Biochemist: The target is the bacterial very short patch repair endonuclease, with this sequence: MVDTLTAAERSHRMSLIRSRNTGPELALRRALHAKGLRYRIHFRGLPGKPDIVFTRRRVVVFVNGCFWHGHKCPTGHIPKSNSAFWKNKVETNRKRDARNIRALRAAGWKVIVVWECGLRNRLAIGATAASVAGRIVTRGWPSPKY

The starting minibinder is: MTDQEILDILLDVLQEAIEETEDESLKKEFQAKYDEVKEAKAKGGEEMKKVIKKVIKFLGKHLPSAGDIVEDAYYNQ

Backbone model:
């Protein structure tokens, strides 16, 4: 099938795939880095290929688009009159996400999901980053003495 | 996570919110919650749990992403 896709079909198909290095994701990463946290991005070999990985702390962070990953916020709402194939795409993504999270947790990782609606503006980004950072600092590795 | 650790996260979240909020009325609400958290940390005991639940609920109204992340840490991890 890949060899028969037009440029437009390939572009559309790519838009349905979870994006990486999105504007919201970059904003969160900058905020975490500013707090002194260091991480790996695009880390291979973990279920779901988490967007941000804290290897020593064994914490992963997914930055999920609300529509494609089926968030319950207004942006993630699928109208009941929506086509069955959009509902099926979102449901497939939700099932895959749940499977990946279970696998990560079974392997000893803490999983934090950040929805893009929580990264819309500076206030939301700052608050979200502070909550994420707090959970990372207390996980798995001795914190610097306070 | 201990109650003290959760309260520390809440202070950090509220400090960010105070610094970034342009709405003066909302800023005053964030400041009030910040002060409640500091007082609860100093008192200890059952007051900590009471204030944690109160502030998580408050964040759910104004900063739902941060609120959900702290709520998950408090109840599930």

Structural biologist: However plausible they sound, all the structures and binding effects here are computed, not measured.

Biochemist: The first round is L63A. Is its predicted effect on affinity enhancing, neutral or detrimental?

Structural biologist: Detrimental, by a lot. The binder's Leu63 sits in a loop and rests against the target's Leu123 and Ala127. With alanine, the binder has no reliable placement. A methyl group probably cannot cover that hydrophobic patch.

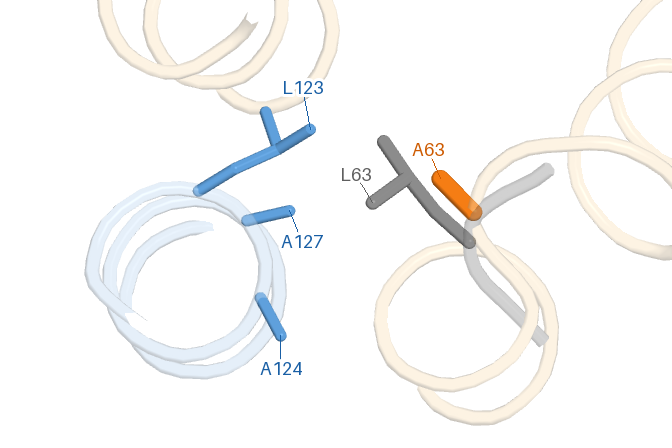
L63A overlaid on the baseline pose by target Leu123, Ala124 and Ala127, with the old side chain gray, the new one orange and target residues blue. In every panel, a dashed line is a polar contact in that particular model; some don't hold up in repeat predictions, and the text doesn't count them.

Biochemist: Is the computed effect of I69A positive, negative or null?

Structural biologist: Strongly negative. Ile69, in the binder's fourth helix, nestles against the target's Ser131, Val132 and Arg135, with a backbone hydrogen bond to that arginine. The mutant's position is uncertain. Alanine keeps the backbone, so the missing nonpolar bulk is the likelier cause.

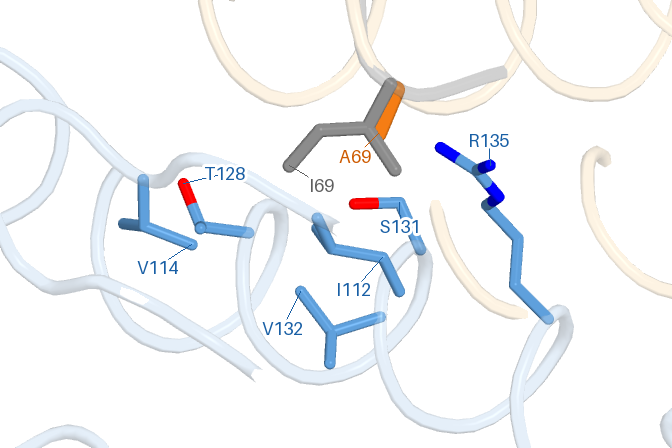
I69A overlaid on the baseline pose, with target residues including Ser131, Val132 and Arg135.

Biochemist: If we swap in Q15K, is the binder expected to hold on any differently?

Structural biologist: Yes, it is predicted to hold on better, and this becomes the baseline. Position 15 is in the binder's first helix, and neither glutamine nor lysine makes a lasting contact with the target. The added positive charge might suit this acidic helix, but the contacts don't explain the gain.

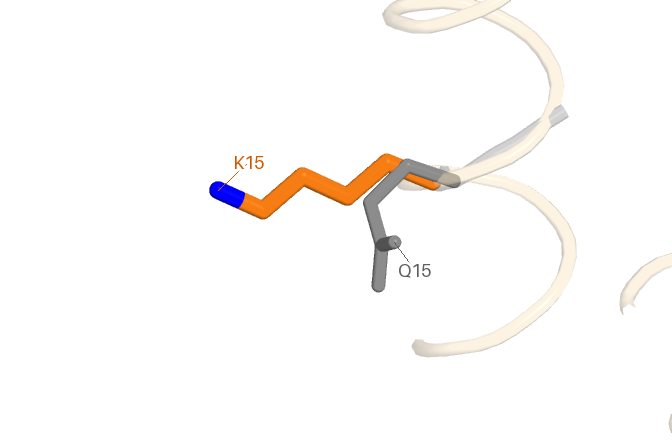
Q15K, with no target residue near enough to be drawn.

Biochemist: In what direction, if any, would E16H move predicted binding?

Structural biologist: Sharply downward. Glu16, in the binder's first helix, forms a salt bridge with the target's Lys35 and lies against its Gly126. Histidine keeps the glycine contact but loses the bridge. Being mostly uncharged, it is presumably a poor partner for lysine.

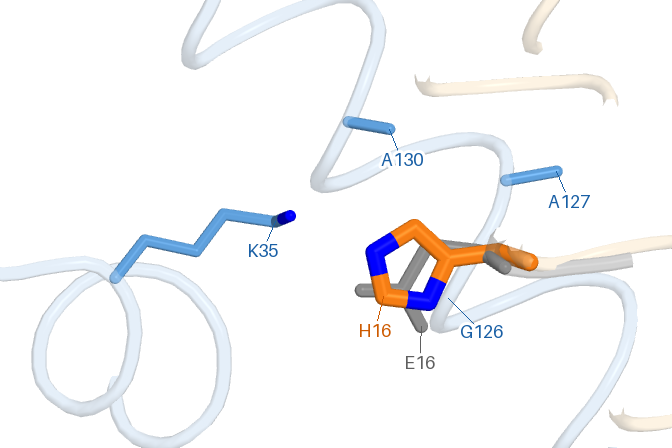
E16H near target Lys35, Gly126, Ala127 and Ala130.

Biochemist: What is the modelled verdict on L63F: tighter, looser or the same?

Structural biologist: Much looser. Leucine's contacts with the target's Leu123 and Ala127 give way to a complex that cannot be placed with confidence. Phenylalanine is hydrophobic too, so shape seems to matter: a flat, rigid ring may not fit where a branched chain does.

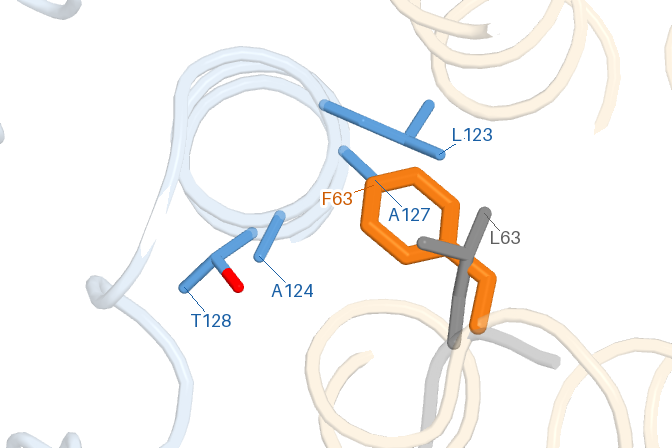
L63F overlaid on the baseline pose, near target Leu123, Ala124, Ala127 and Thr128.

Biochemist: How would you classify the predicted effect of E20Y?

Structural biologist: Detrimental. Glu20, late in the binder's first helix, makes a salt bridge with the target's Arg122 and touches its Leu123. Tyrosine lies against both but carries no charge, which suggests that ring contact doesn't replace the attraction to arginine.

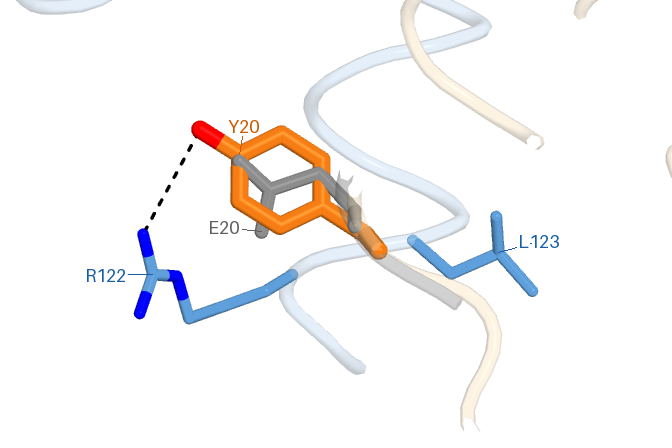
E20Y beside target Arg122 and Leu123.

Biochemist: Does A66N come out positive, negative or null for computed affinity?

Structural biologist: Very negative. Ala66, in the binder's fourth helix, meets the target's Ala127. Asparagine keeps that contact and adds hydrogen bonds to target Ser131 and Thr128, including the latter's backbone. New bonds also link binder Ser65 to the backbone of target Trp115, and binder Asp68 to target His71.

Meanwhile, the binder's Leu63 loses Ala127, and its Ser65 loses Gly118 and a hydrogen bond to Thr128. I infer that the larger side chain disturbs a close fit, and extra hydrogen bonds don't compensate.

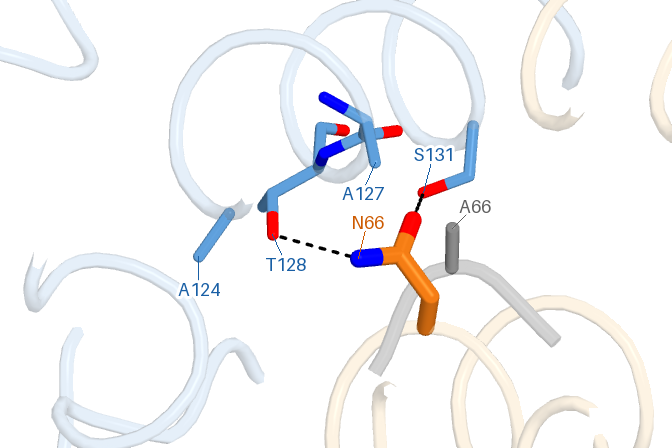
A66N among target Ala124, Ala127, Thr128 and Ser131.

Biochemist: With D72N, would the modelled grip change?

Structural biologist: Yes, the model has it losing hold badly. Asp72, in the binder's fourth helix, forms a salt bridge with the target's Arg135. With asparagine, no dependable binding arrangement emerges. The two side chains are nearly the same size, which points to the charge as what counts.

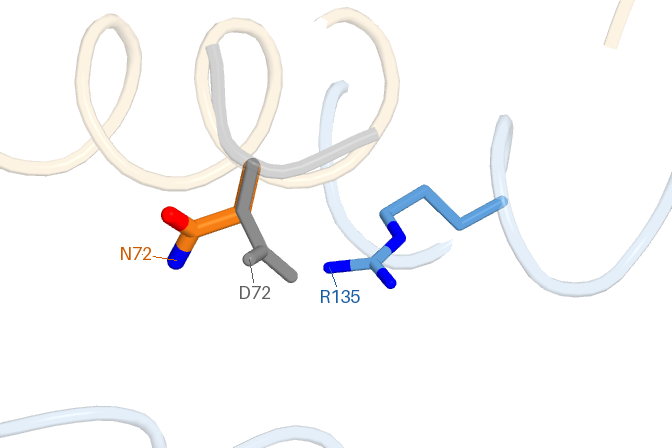
D72N overlaid on the baseline pose, beside target Arg135.

Biochemist: Which way, if at all, does S65A shift predicted binding?

Structural biologist: Downward. Ser65, early in the binder's fourth helix, touches the target's Gly118 and hydrogen-bonds to its Thr128. Alanine has no hydroxyl and only grazes both. It may simply occupy the space without offering a polar partner, though that is an inference.

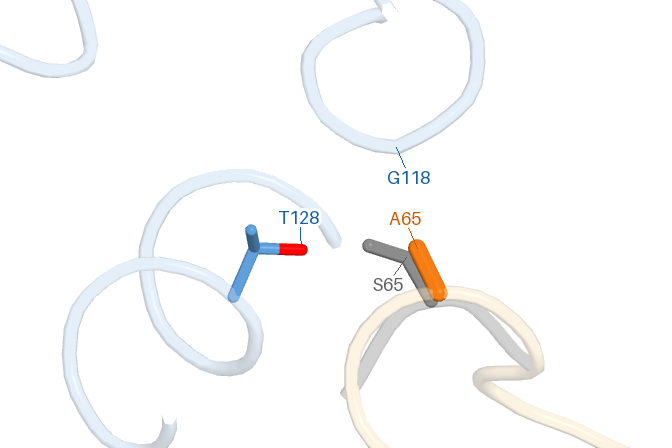
S65A near target Gly118 and Thr128.

Biochemist: And E16D: tighter, looser or the same in the prediction?

Structural biologist: Looser. Aspartate preserves the salt bridge to the target's Lys35 but, being a carbon shorter, loses Gly126. The drop is smaller than with histidine, so charge seems to matter most, with glutamate's reach adding something. Aspartate is also less comfortable in a helix.

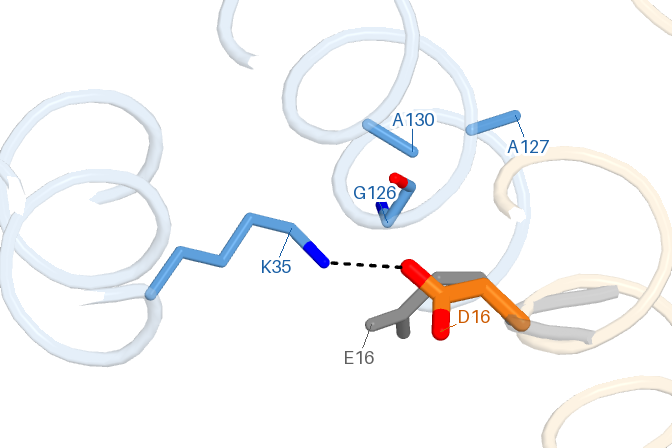
E16D near target Lys35, Gly126, Ala127 and Ala130.

Biochemist: Is E16W expected to be enhancing, neutral or detrimental?

Structural biologist: Severely detrimental, by prediction. The binder adopts a different pose, with tryptophan against the target's Phe67 in place of glutamate's contacts with Lys35 and Gly126. A bulky, neutral ring cannot make the salt bridge, and its new partner apparently doesn't make up for that.

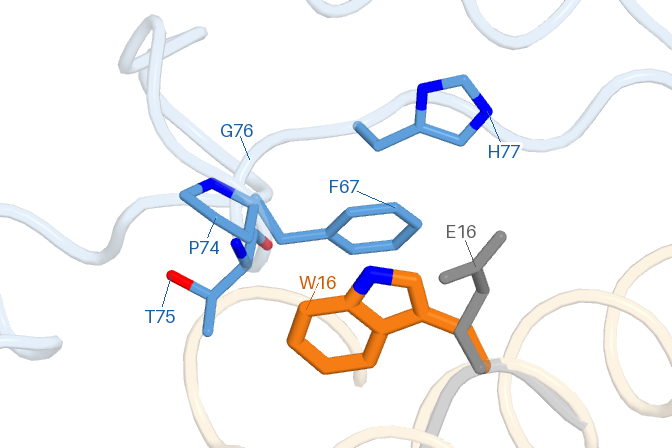
E16W with the baseline binder overlaid on the new pose, near target Phe67, Pro74, Thr75, Gly76 and His77.

Biochemist: Is the modelled effect of V13P positive, negative or null?

Structural biologist: Heavily negative. Val13, midway along the binder's first helix, fits against the target's Ala127, Ala130 and Ser131. With proline, the binder's location becomes doubtful. Proline lacks the amide hydrogen a helix needs, so this may reflect a distorted helix as much as lost contacts.

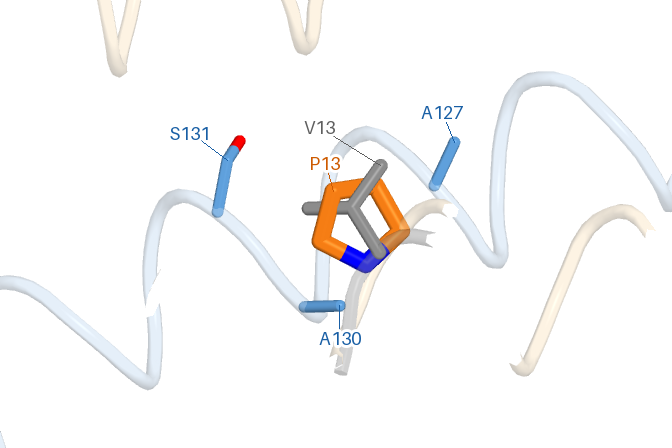
V13P overlaid on the baseline pose, near target Ala127, Ala130 and Ser131.

Biochemist: If we put in S65G, does the predicted hold differ?

Structural biologist: Yes, it is predicted to hold on better, so S65G joins Q15K in the baseline. Glycine gives up serine's hydrogen bond to the target's Thr128 and only skims that residue and Gly118. Alanine does the same and fares worse, so the contacts don't account for the difference, and the hydrogen bond is evidently dispensable. Perhaps glycine's flexibility or lack of a side chain lets the helix settle more comfortably.

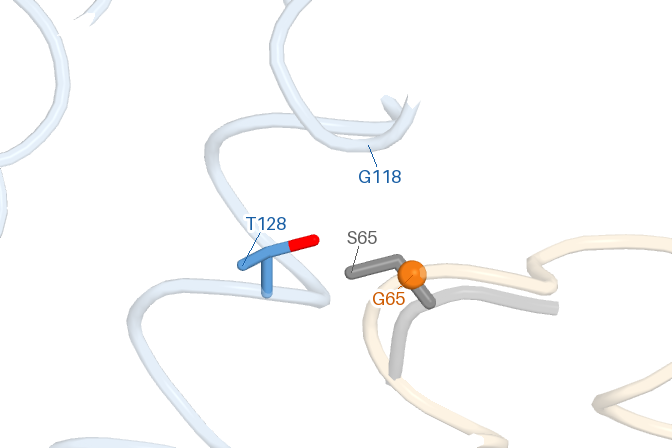
S65G near target Gly118 and Thr128.

Biochemist: In what direction would A17Y take computed binding?

Structural biologist: Far downward. Ala17, in the binder's first helix, just brushes the target's Leu123. With tyrosine the binder docks differently, and the new side chain touches and hydrogen-bonds to target Glu116. The original arrangement probably has no room for so large a ring.

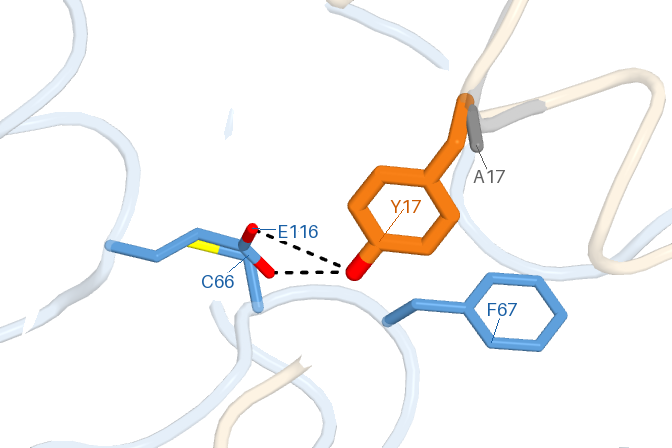
A17Y with the baseline binder overlaid on the new pose, near target Cys66, Phe67 and Glu116.

Biochemist: What is the predicted verdict on L63H?

Structural biologist: Much looser. The binder shifts to another pose, where histidine meets the target's Trp68 in place of leucine's partners, Leu123 and Ala127. A polar ring seems to match that patch in neither shape nor chemistry.

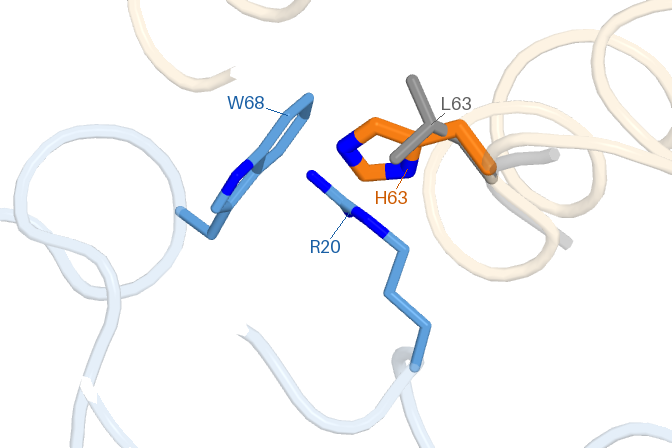
L63H with the baseline binder overlaid on the new pose, near target Arg20 and Trp68.

Biochemist: Classify the computed effect of T21L: enhancing, neutral or detrimental?

Structural biologist: About neutral, so the baseline keeps threonine. Thr21, in the loop after the binder's first helix, touches the target's Leu123, and leucine does likewise. More hydrophobic bulk finds no new partner, which may be why little changes.

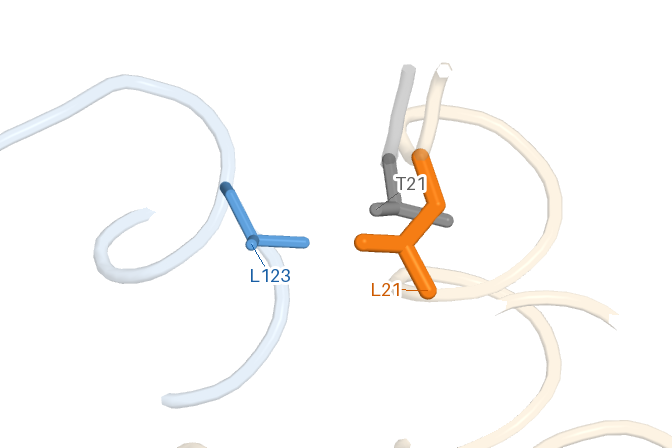
T21L beside target Leu123.

Biochemist: Is L63Y positive, negative or null for predicted affinity?

Structural biologist: Strongly negative. Tyrosine retains the target's Leu123 and Ala127 and also reaches its Ala124. However, the binder's Glu20 loses its close fit against Arg122, and its Thr21 comes away from Leu123. The ring may gain its own contacts by crowding out those neighbors.

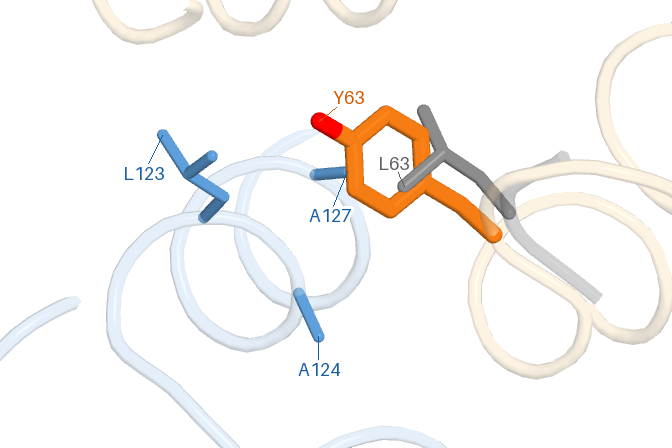
L63Y near target Leu123, Ala124 and Ala127.

Biochemist: Which design is best overall?

Structural biologist: Q15K+S65G. It is predicted to bind far better than the starting design, with a confidently modelled interface, although neither mutation adds a direct contact of its own. Its sequence is: MTDQEILDILLDVLKEAIEETEDESLKKEFQAKYDEVKEAKAKGGEEMKKVIKKVIKFLGKHLPGAGDIVEDAYYNQ

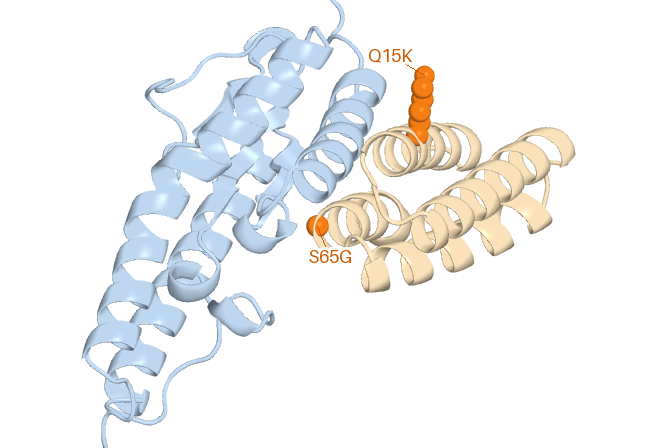
The final complex, with the target pale blue, the binder pale orange and the Q15K+S65G positions as orange spheres.

Biochemist: So what does this target want from a binder?

Structural biologist: The predictions favor a close, aliphatic fit along the target's helical stretch from Arg122 to Arg135. On the binder, that means Leu63 against Leu123 and Ala127, Ile69 against Ser131, Val132 and Arg135, and Val13 against Ala127, Ala130 and Ser131. The binder's Met1, Glu5, Ile9, Ala73 and Gln77 also make contact, but their importance is untested.

They also favor acidic binder residues facing the target's basic ones: Glu16 for Lys35, Asp72 for Arg135, and Glu20 near Arg122, although that last pair touches without a salt bridge in the final model. Small residues suit binder positions 17 and 66, glycine does best of those tried at 65, and lysine is preferred to glutamine at 15. Position 21 accepts threonine or leucine.

The predictions argue against trimming Leu63 or Ile69 to alanine, neutralizing those acids, shortening Glu16, putting proline at 13, or introducing rings at 16, 17, 20 or 63. They favor preserving the existing fit over adding contacts that displace it.